# Editing an antibody against Lactococcus Spx

An arginine on a loop near the N terminus of Spx, a transcriptional regulator from Lactococcus, lay at the heart of this site, surrounded by aromatic and acidic side chains of an antibody Fv. All structures and outcomes here were predicted computationally, and none was tested by experiment.

Spx sequence: MIHLYYRQRCTSTPRAIEWFKSYGIKVCIRSSGQISREELITALSSTEKGFTDLLKHPNHLNDEEMSKIRLLKTLTLNQALDFIKVNPQLLRSPIIIERNKVLIGYNPDQIRMFLPPEYRRSTLFRKEREEVLKRGD

Starting Fv: VH: EVQLVESGGGLVKPGGSLKLSCAASGFTVKNYWMSWVRQTPEKRLEWVAMIESARGNTYYPDSVKGRFTISRDNAKNTLYLQMSSLRSEDTAMYYCARDDNEKGFAYWGQGTLVTVSA VL: DIQMTQSPASQSASLGESVTITCLASQTVYHDLAWYQQKPGKSPQLLIYAADNLADGVPSRFSGSGSGTKFSFKISSLQAEDFVSYYCQQDSDFTSTFGGGTKLEIK

Structure prediction before any mutation:
Amino acid sequence: MIHLYYRQRCTSTPRAIEWFKSYGIKVCIRSSGQISREELITALSSTEKGFTDLLKHPNHLNDEEMSKIRLLKTLTLNQALDFIKVNPQLLRSPIIIERNKVLIGYNPDQIRMFLPPEYRRSTLFRKEREEVLKRGD
Amino acid sequence: EVQLVESGGGLVKPGGSLKLSCAASGFTVKNYWMSWVRQTPEKRLEWVAMIESARGNTYYPDSVKGRFTISRDNAKNTLYLQMSSLRSEDTAMYYCARDDNEKGFAYWGQGTLVTVSA
Amino acid sequence: DIQMTQSPASQSASLGESVTITCLASQTVYHDLAWYQQKPGKSPQLLIYAADNLADGVPSRFSGSGSGTKFSFKISSLQAEDFVSYYCQQDSDFTSTFGGGTKLEIK
Repeated sequence: MIHLYYRQRCTSTPRAIEWFKSYGIKVCIRSSGQISREELITALSSTEKGFTDLLKHPNHLNDEEMSKIRLLKTLTLNQALDFIKVNPQLLRSPIIIERNKVLIGYNPDQIRMFLPPEYRRSTLFRKEREEVLKRGD
Repeated sequence: EVQLVESGGGLVKPGGSLKLSCAASGFTVKNYWMSWVRQTPEKRLEWVAMIESARGNTYYPDSVKGRFTISRDNAKNTLYLQMSSLRSEDTAMYYCARDDNEKGFAYWGQGTLVTVSA
Repeated sequence: DIQMTQSPASQSASLGESVTITCLASQTVYHDLAWYQQKPGKSPQLLIYAADNLADGVPSRFSGSGSGTKFSFKISSLQAEDFVSYYCQQDSDFTSTFGGGTKLEIK
């Protein structure tokens, strides 16, 4: 089951949801505050830069959130995970997880990791046929 | 202490204008989404405006779009609601609220009454 | 516009009972639903945010559940101060809509 964790007023979340809808892929949509500790660890393990890849860009932080990010950087891993669970507004949005597949944010190329193999082959064939029909072949 | 104090309500005739103020203390208005919510005599709660933190984009329901304008003065730490072309159905208690996004509207003022009557 | 249908409009109950209030959204609001209490002559006070999170300082007898289009709010072991009005609010996207409210009255 694919889980999508979102923040309120995120513009990337509707794009991801519409992408999944367009492929008929079922997604469980949850608020960022519902992300589990285990899921946070999974997401963190998938990143190159750790929390830097999981947390909002500094340009999107208000002064209070920036202070919370500074505090978070002084914590142990366990303390930081607990801190994020009570401060989900600090997370990037959406965070999309299926087992070990993780996507942070919306990327139209990377989101294709969630296509099942059979659907990807079928989609490619359909796109090729649609291109042929447009050309009048 | 987070406090919100509305003012500027009163009696106005249909078609008139009124500007409401919400003085904020204990936080910086521009760092938060802020909303105006009204309560009608029938006790219905209706959101009527919101302003985005920092960038200041504004949003309105269709019922007041084009007639109401939310704004803020960061130097005075004050939120405003400019109302024009007022109608009898705009009669309500007007609250300002700090919108904490996922954490809801955690702080509300006490309200200011607007009565629109011929 | 998203319509919020809150039921019941009024409810009678006795001290120590439990009550459940329901809100239905005309389209999905995901988890962007809050519950407020309003005492006579006072402004609304937040109880539950993001469907099922208890706001700070709110007693544990209050709870919320649901997602998508159907949401429930429960008060367990009713106290005298609970016999007031309650409202749900969707805050999905860049709009907000309140339910019609529920007045809870002592039997």

Antibody residues are marked HC (heavy chain) or LC (light chain) and numbered sequentially along each chain; unmarked residues belong to Spx. The arginine, R9, formed salt bridges with HC D99 and LC D91 and rested against HC W33, HC M50 and LC F94. CDR-L1 covered Y6 and I29, while CDR-H1 reached N62 and E64. Each candidate was built on the best design so far, the incumbent, and compared with it.

## HC E102->S

HC E102->S left predicted affinity about the same. The CDR-H3 glutamate had lain against R7 and Q8 and hydrogen-bonded to the Q8 backbone. Serine kept only contact with Q8, so the rest seemed dispensable. The starting design remained the incumbent.

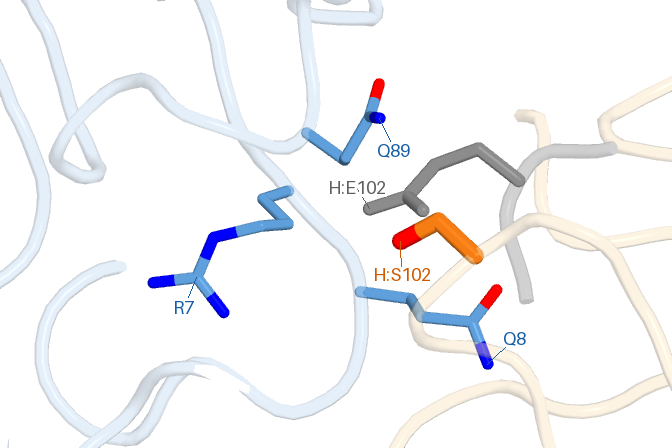
HC E102->S near R7, Q8 and Q89, with the old side chain gray, the new one orange and Spx residues blue. These views use one predicted model apiece and draw its polar contacts as dashes; the text counts only contacts that most of the models share.

## LC D91->N

LC D91->N scored level with the incumbent and was not kept. In CDR-L3, the salt bridge to R9 became a hydrogen bond, and the backbone bonded to Q8. New hydrogen bonds elsewhere, to Q8 and D63, may have offset the lost charge.

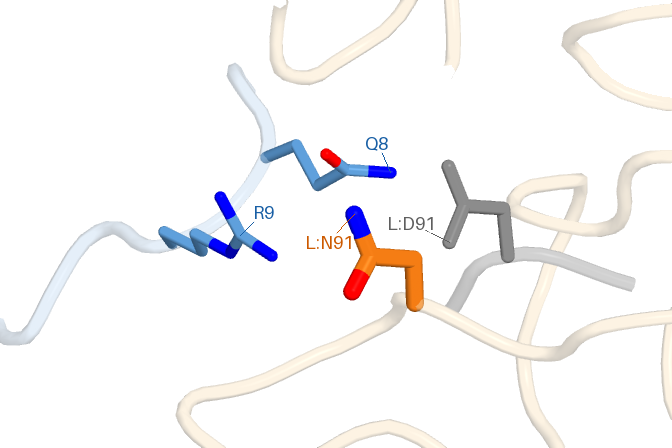
LC D91->N beside Q8 and R9.

## HC Y32->F

With HC Y32->F, the modelled interaction was essentially unchanged. The CDR-H1 tyrosine had leaned on E64 and hydrogen-bonded to it, whereas phenylalanine only grazed it. The hydroxyl apparently contributed little, and the incumbent stayed.

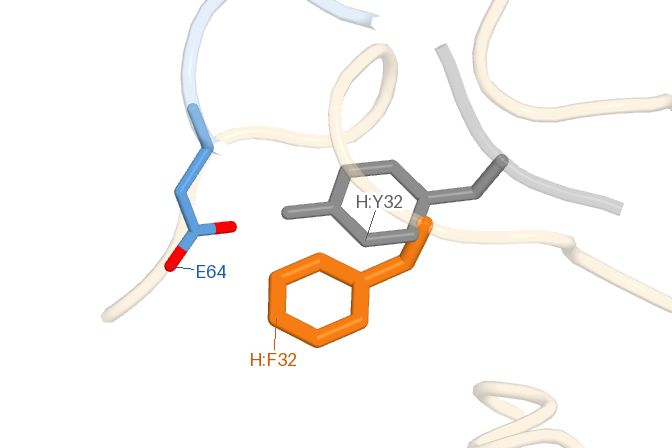
HC Y32->F next to E64.

## HC E52->D + LC H31->K + LC D52->S

Predicted affinity was much lower for HC E52->D + LC H31->K + LC D52->S. The complex could not be modelled reliably, leaving the new contacts unknown. LC H31 had hydrogen-bonded through its backbone to Y6 and also bonded to the I29 backbone. LC D52 had only brushed Q34, and HC E52 had no lasting contact. That made the histidine's loss a suspect, though an unproven one.

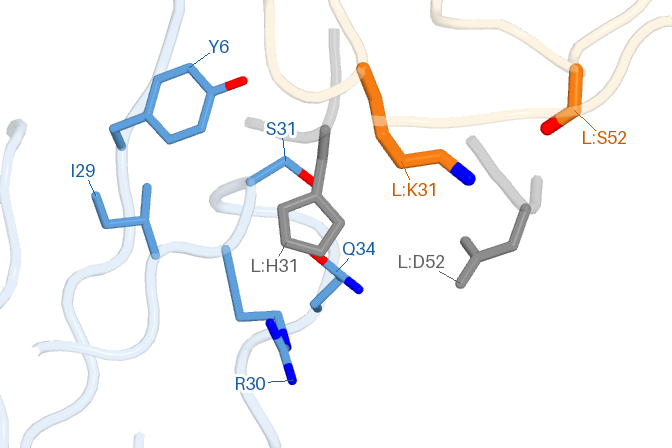
LC H31->K + LC D52->S near Y6, I29, S31 and Q34.

## HC K103->T + LC V29->P + LC D52->P

HC K103->T + LC V29->P + LC D52->P scored below the incumbent, with no dependable binding geometry. The old contacts explained little: HC K103 had skimmed V86 and Q89, LC D52 had skimmed Q34, and LC V29 had no consistent partner. Proline restricts the backbone and might have distorted CDR-L1 or CDR-L2.

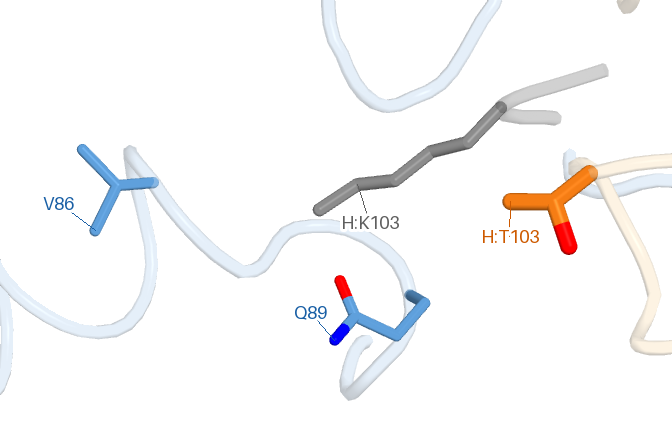
HC K103->T near V86 and Q89.

## HC Y32->L + LC Y30->F + LC F94->Y

The modelled interaction got weaker with HC Y32->L + LC Y30->F + LC F94->Y, and the antibody's placement became uncertain. All three aromatics had touched Spx: HC Y32 at E64, LC Y30 at Y6, I17 and I29, and LC F94 at R9. The effects of losing a ring and exchanging hydroxyls could not be separated.

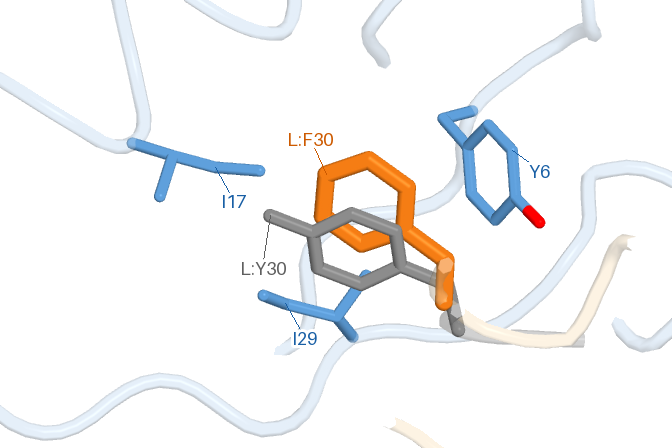
LC Y30->F beside Y6, I17 and I29.

## HC D99->E + HC N101->L + HC E102->R

HC D99->E + HC N101->L + HC E102->R was computed to be strongly unfavorable and gave no trustworthy complex. These CDR-H3 edits lengthened a salt-bridge partner of R9, put a hydrophobic group near Q8 and R9, and reversed the charge beside R7. Any of them could have suited this polar, basic loop poorly.

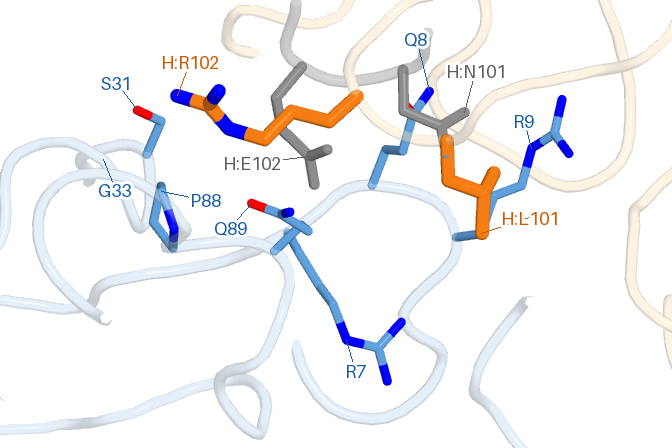
HC E102->R + HC N101->L near R7, Q8, R9 and Q89.

## HC N101->D + LC H31->K + LC D93->G

HC N101->D + LC H31->K + LC D93->G scored far below the incumbent, without a reliable model. HC N101 had only glanced off Q8 and R9, and LC D93 off R9. The lysine had now appeared in two heavy losses, perhaps because it could not reproduce the histidine's fit by Y6 and I29, but it was never tried alone.

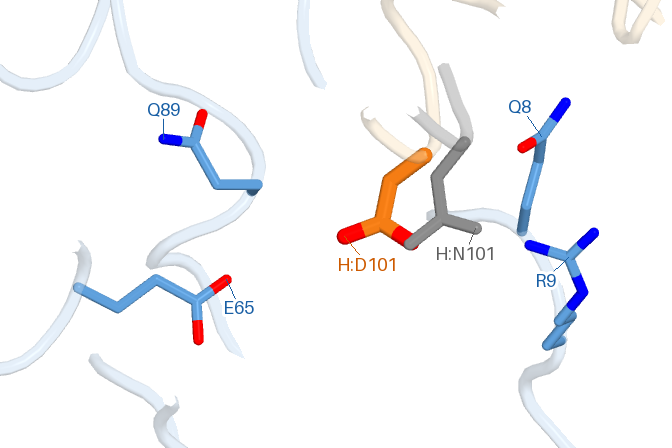
HC N101->D near Q8, R9, E65 and Q89.

## HC N31->H + LC Y30->S + LC D91->V

For HC N31->H + LC Y30->S + LC D91->V, predicted affinity was far lower and the docking unresolved. HC N31 had rested against N62. Serine offered little to cover Y6, I17 and I29, and valine could not form a salt bridge to R9. Which change mattered was unclear.

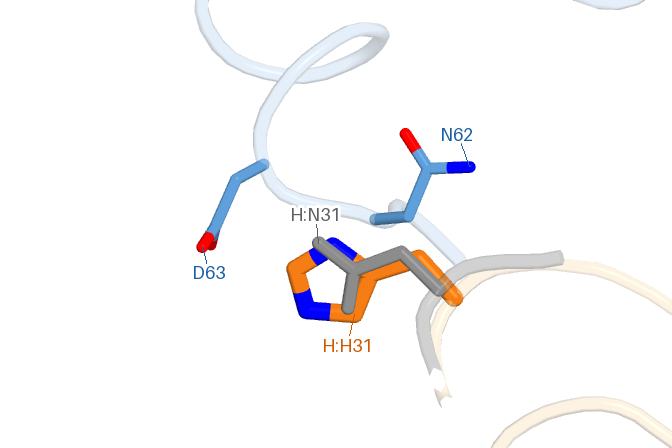
HC N31->H near N62 and D63, with the variant overlaid on the earlier design's pose.

## LC Y30->V + LC D91->Y + LC D93->F

LC Y30->V + LC D91->Y + LC D93->F scored on a par with the incumbent, which stayed. Valine still met Y6 and I29 but lost I17. LC Y91 gave up the R9 salt bridge, instead lying against Q8 and bonding to it through its backbone. LC F93 reached P14, its backbone and that of LC S92 bonded to R9, and HC R55 met H60. These gains plausibly balanced the losses.

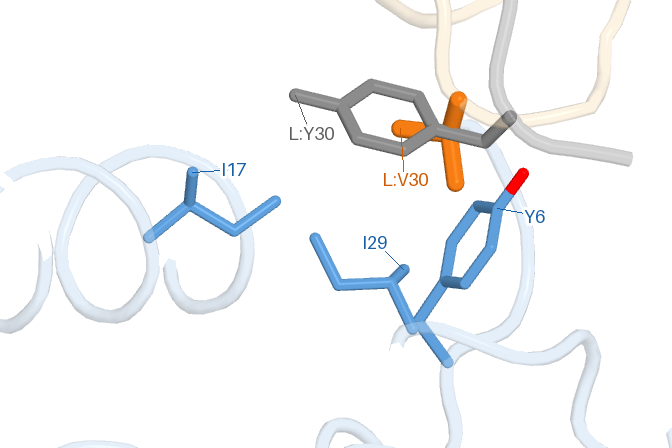
LC Y30->V beside Y6, I17 and I29.

## HC M50->W + HC N101->S + LC F94->S

HC M50->W + HC N101->S + LC F94->S made no clear difference to predicted affinity and was set aside. Tryptophan took over methionine's contact with R9, and HC S101 remained marginal to Q8 and R9. LC S94 lost touch with Spx, while HC E102 picked up Q89. The arginine seemed to tolerate some rearrangement of its nonpolar surroundings.

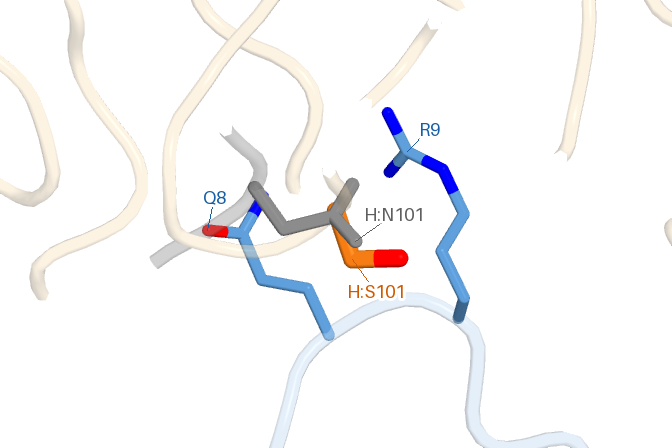
HC N101->S near Q8 and R9.

## HC Y32->D

HC Y32->D was computed to be unfavorable, and the binding mode became uncertain. It replaced the ring beside E64 with a carboxylate. Since phenylalanine had been tolerated, charge repulsion or lost bulk was a likelier cause than the missing hydroxyl.

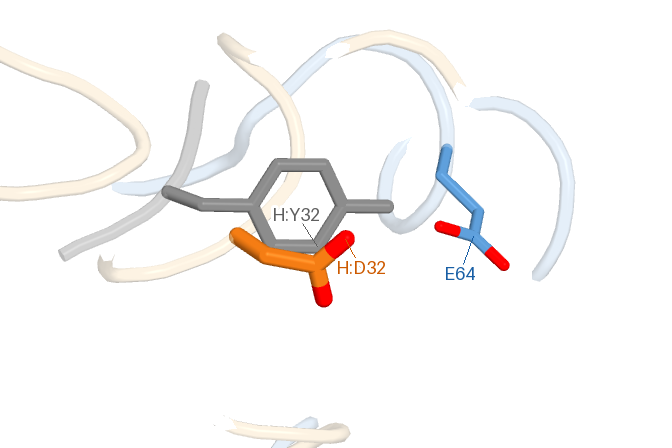
HC Y32->D next to E64.

## LC D93->G

Predicted affinity was higher with LC D93->G, which became the incumbent. Aspartate had made only slight contact with R9, whereas glycine hydrogen-bonded to it through the backbone. Phenylalanine had done likewise, so removing aspartate may have mattered more than adding flexibility. The benefit had been hidden when this edit accompanied HC N101->D + LC H31->K.

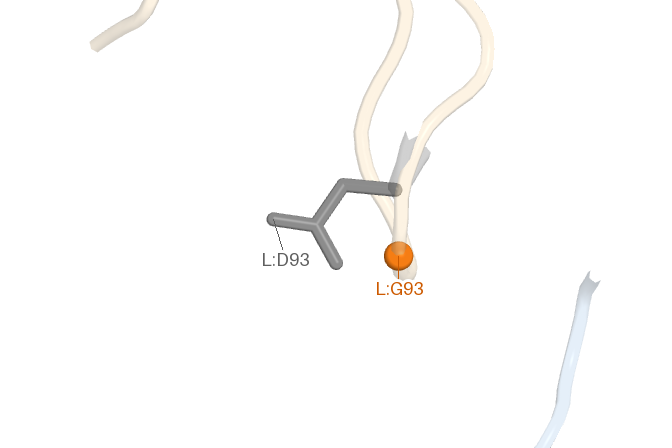
LC D93->G, with no Spx residue close enough to be drawn.

## HC E102->W

On the new incumbent, HC E102->W made the modelled interaction much weaker. Glutamate had been lying against R7 and Q89, and the tryptophan variant could not be placed with confidence. The bulky indole may not have fitted the loop as it then stood.

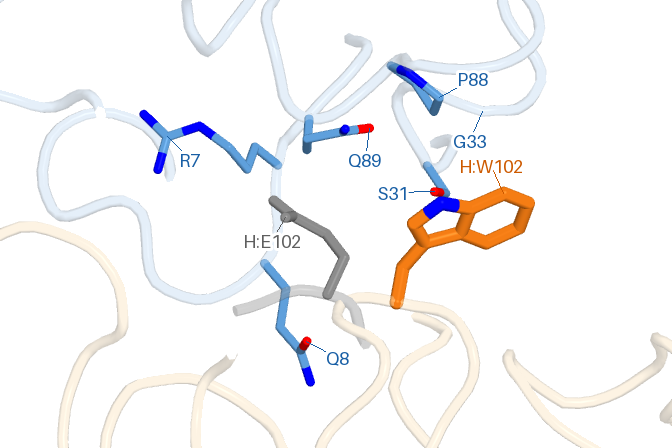
HC E102->W near R7, Q8, P88 and Q89.

## HC S53->L + HC N101->D + HC E102->W

HC S53->L + HC N101->D + HC E102->W scored far above the incumbent and replaced it. In CDR-H2, leucine reached H60, where serine had made no lasting contact. HC D101 turned a marginal position into a salt bridge with R9, with side-chain and backbone hydrogen bonds to Q8. HC W102 left R7 and settled against P88 and Q89, a suitable surface for a flat ring.

HC N31 gained contact with D63, while HC T28 lost a backbone bond to it and CDR-L1 loosened around Y6. Tryptophan alone had been harmful, so it presumably depended on one or both companion edits.

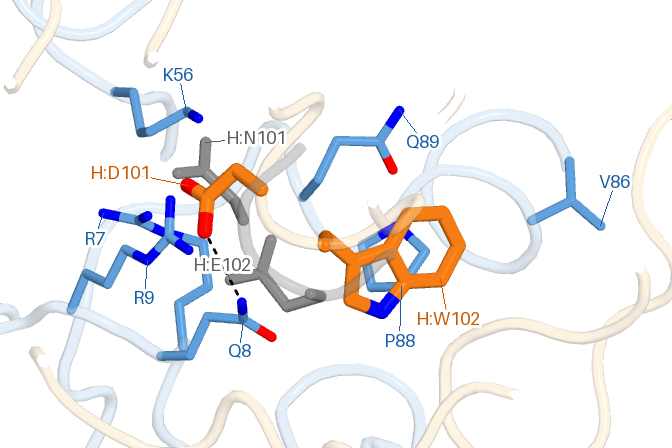
HC E102->W + HC N101->D among Q8, R9, P88 and Q89.

## HC L53->D + HC A54->V + HC W102->E

Predicted affinity was far lower after HC L53->D + HC A54->V + HC W102->E, and no convincing complex emerged. Carboxylates replaced the nonpolar groups at H60 and at P88 and Q89, while valine added bulk where alanine had brushed N59. Lost packing was a plausible cause, but no single edit could be blamed.

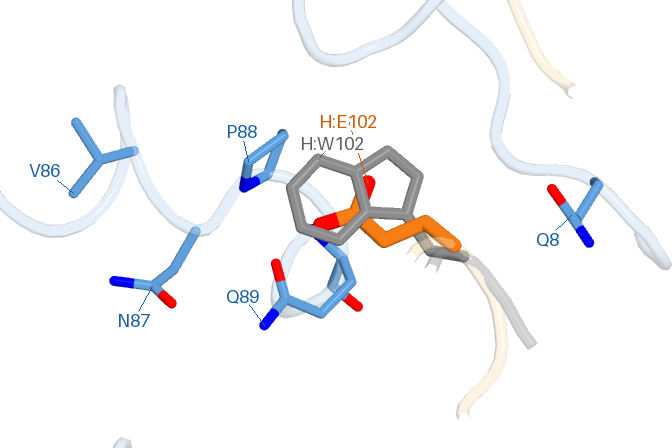
HC W102->E near Q8, P88 and Q89, with the variant overlaid on the earlier design's pose.

## HC L53->N

HC L53->N was computed to be highly unfavorable. Asparagine exchanged packing against H60 for a hydrogen bond to its backbone. HC D101 also abandoned Q8 and R9 for a salt bridge with K56, and new CDR-H1 contacts with N62 and D63 did not compensate. This single edit suggested that leucine's nonpolar contact helped hold the wider interface in register.

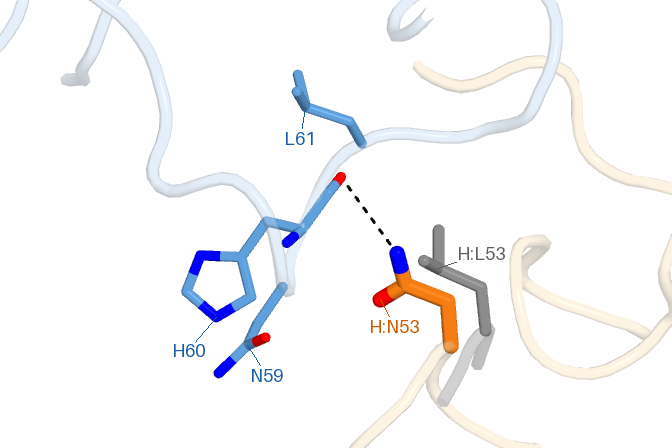
HC L53->N beside N59, H60 and L61.

## What Spx wants from a binder

The best design carried LC D93->G + HC S53->L + HC N101->D + HC E102->W. Its predicted affinity was far higher than at the start, and its interface was modelled with confidence.

Final Fv: VH: EVQLVESGGGLVKPGGSLKLSCAASGFTVKNYWMSWVRQTPEKRLEWVAMIELARGNTYYPDSVKGRFTISRDNAKNTLYLQMSSLRSEDTAMYYCARDDDWKGFAYWGQGTLVTVSA VL: DIQMTQSPASQSASLGESVTITCLASQTVYHDLAWYQQKPGKSPQLLIYAADNLADGVPSRFSGSGSGTKFSFKISSLQAEDFVSYYCQQDSGFTSTFGGGTKLEIK

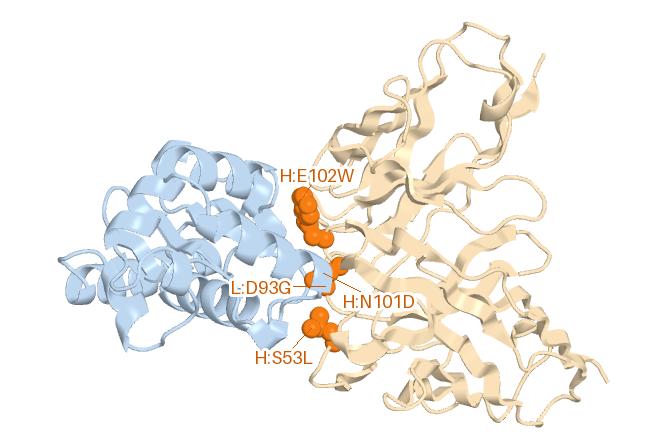
The final complex, with Spx pale blue, the antibody pale orange and side chains that differ from the start as orange spheres.

The predictions favored surrounding R9 with carboxylates (HC D99, HC D101, LC D91) and nonpolar side chains (HC W33, HC M50, LC F94), with hydrogen bonds to neighboring Q8. LC D91 and LC F94 were replaceable in some settings. Glycine was preferred to aspartate at LC 93, although its bond to R9 was not evident in the final model.

Around that core, they favored leucine at HC 53 against H60, an aromatic at HC 32 near N62 to E64, and nonpolar cover for Y6 and I29 from LC 30. Tryptophan at HC 102 suited P88 and Q89, but only alongside HC L53 and HC D101. The models argued against a small polar residue at HC 53, aspartate at HC 32 and, less certainly, lysine at LC 31.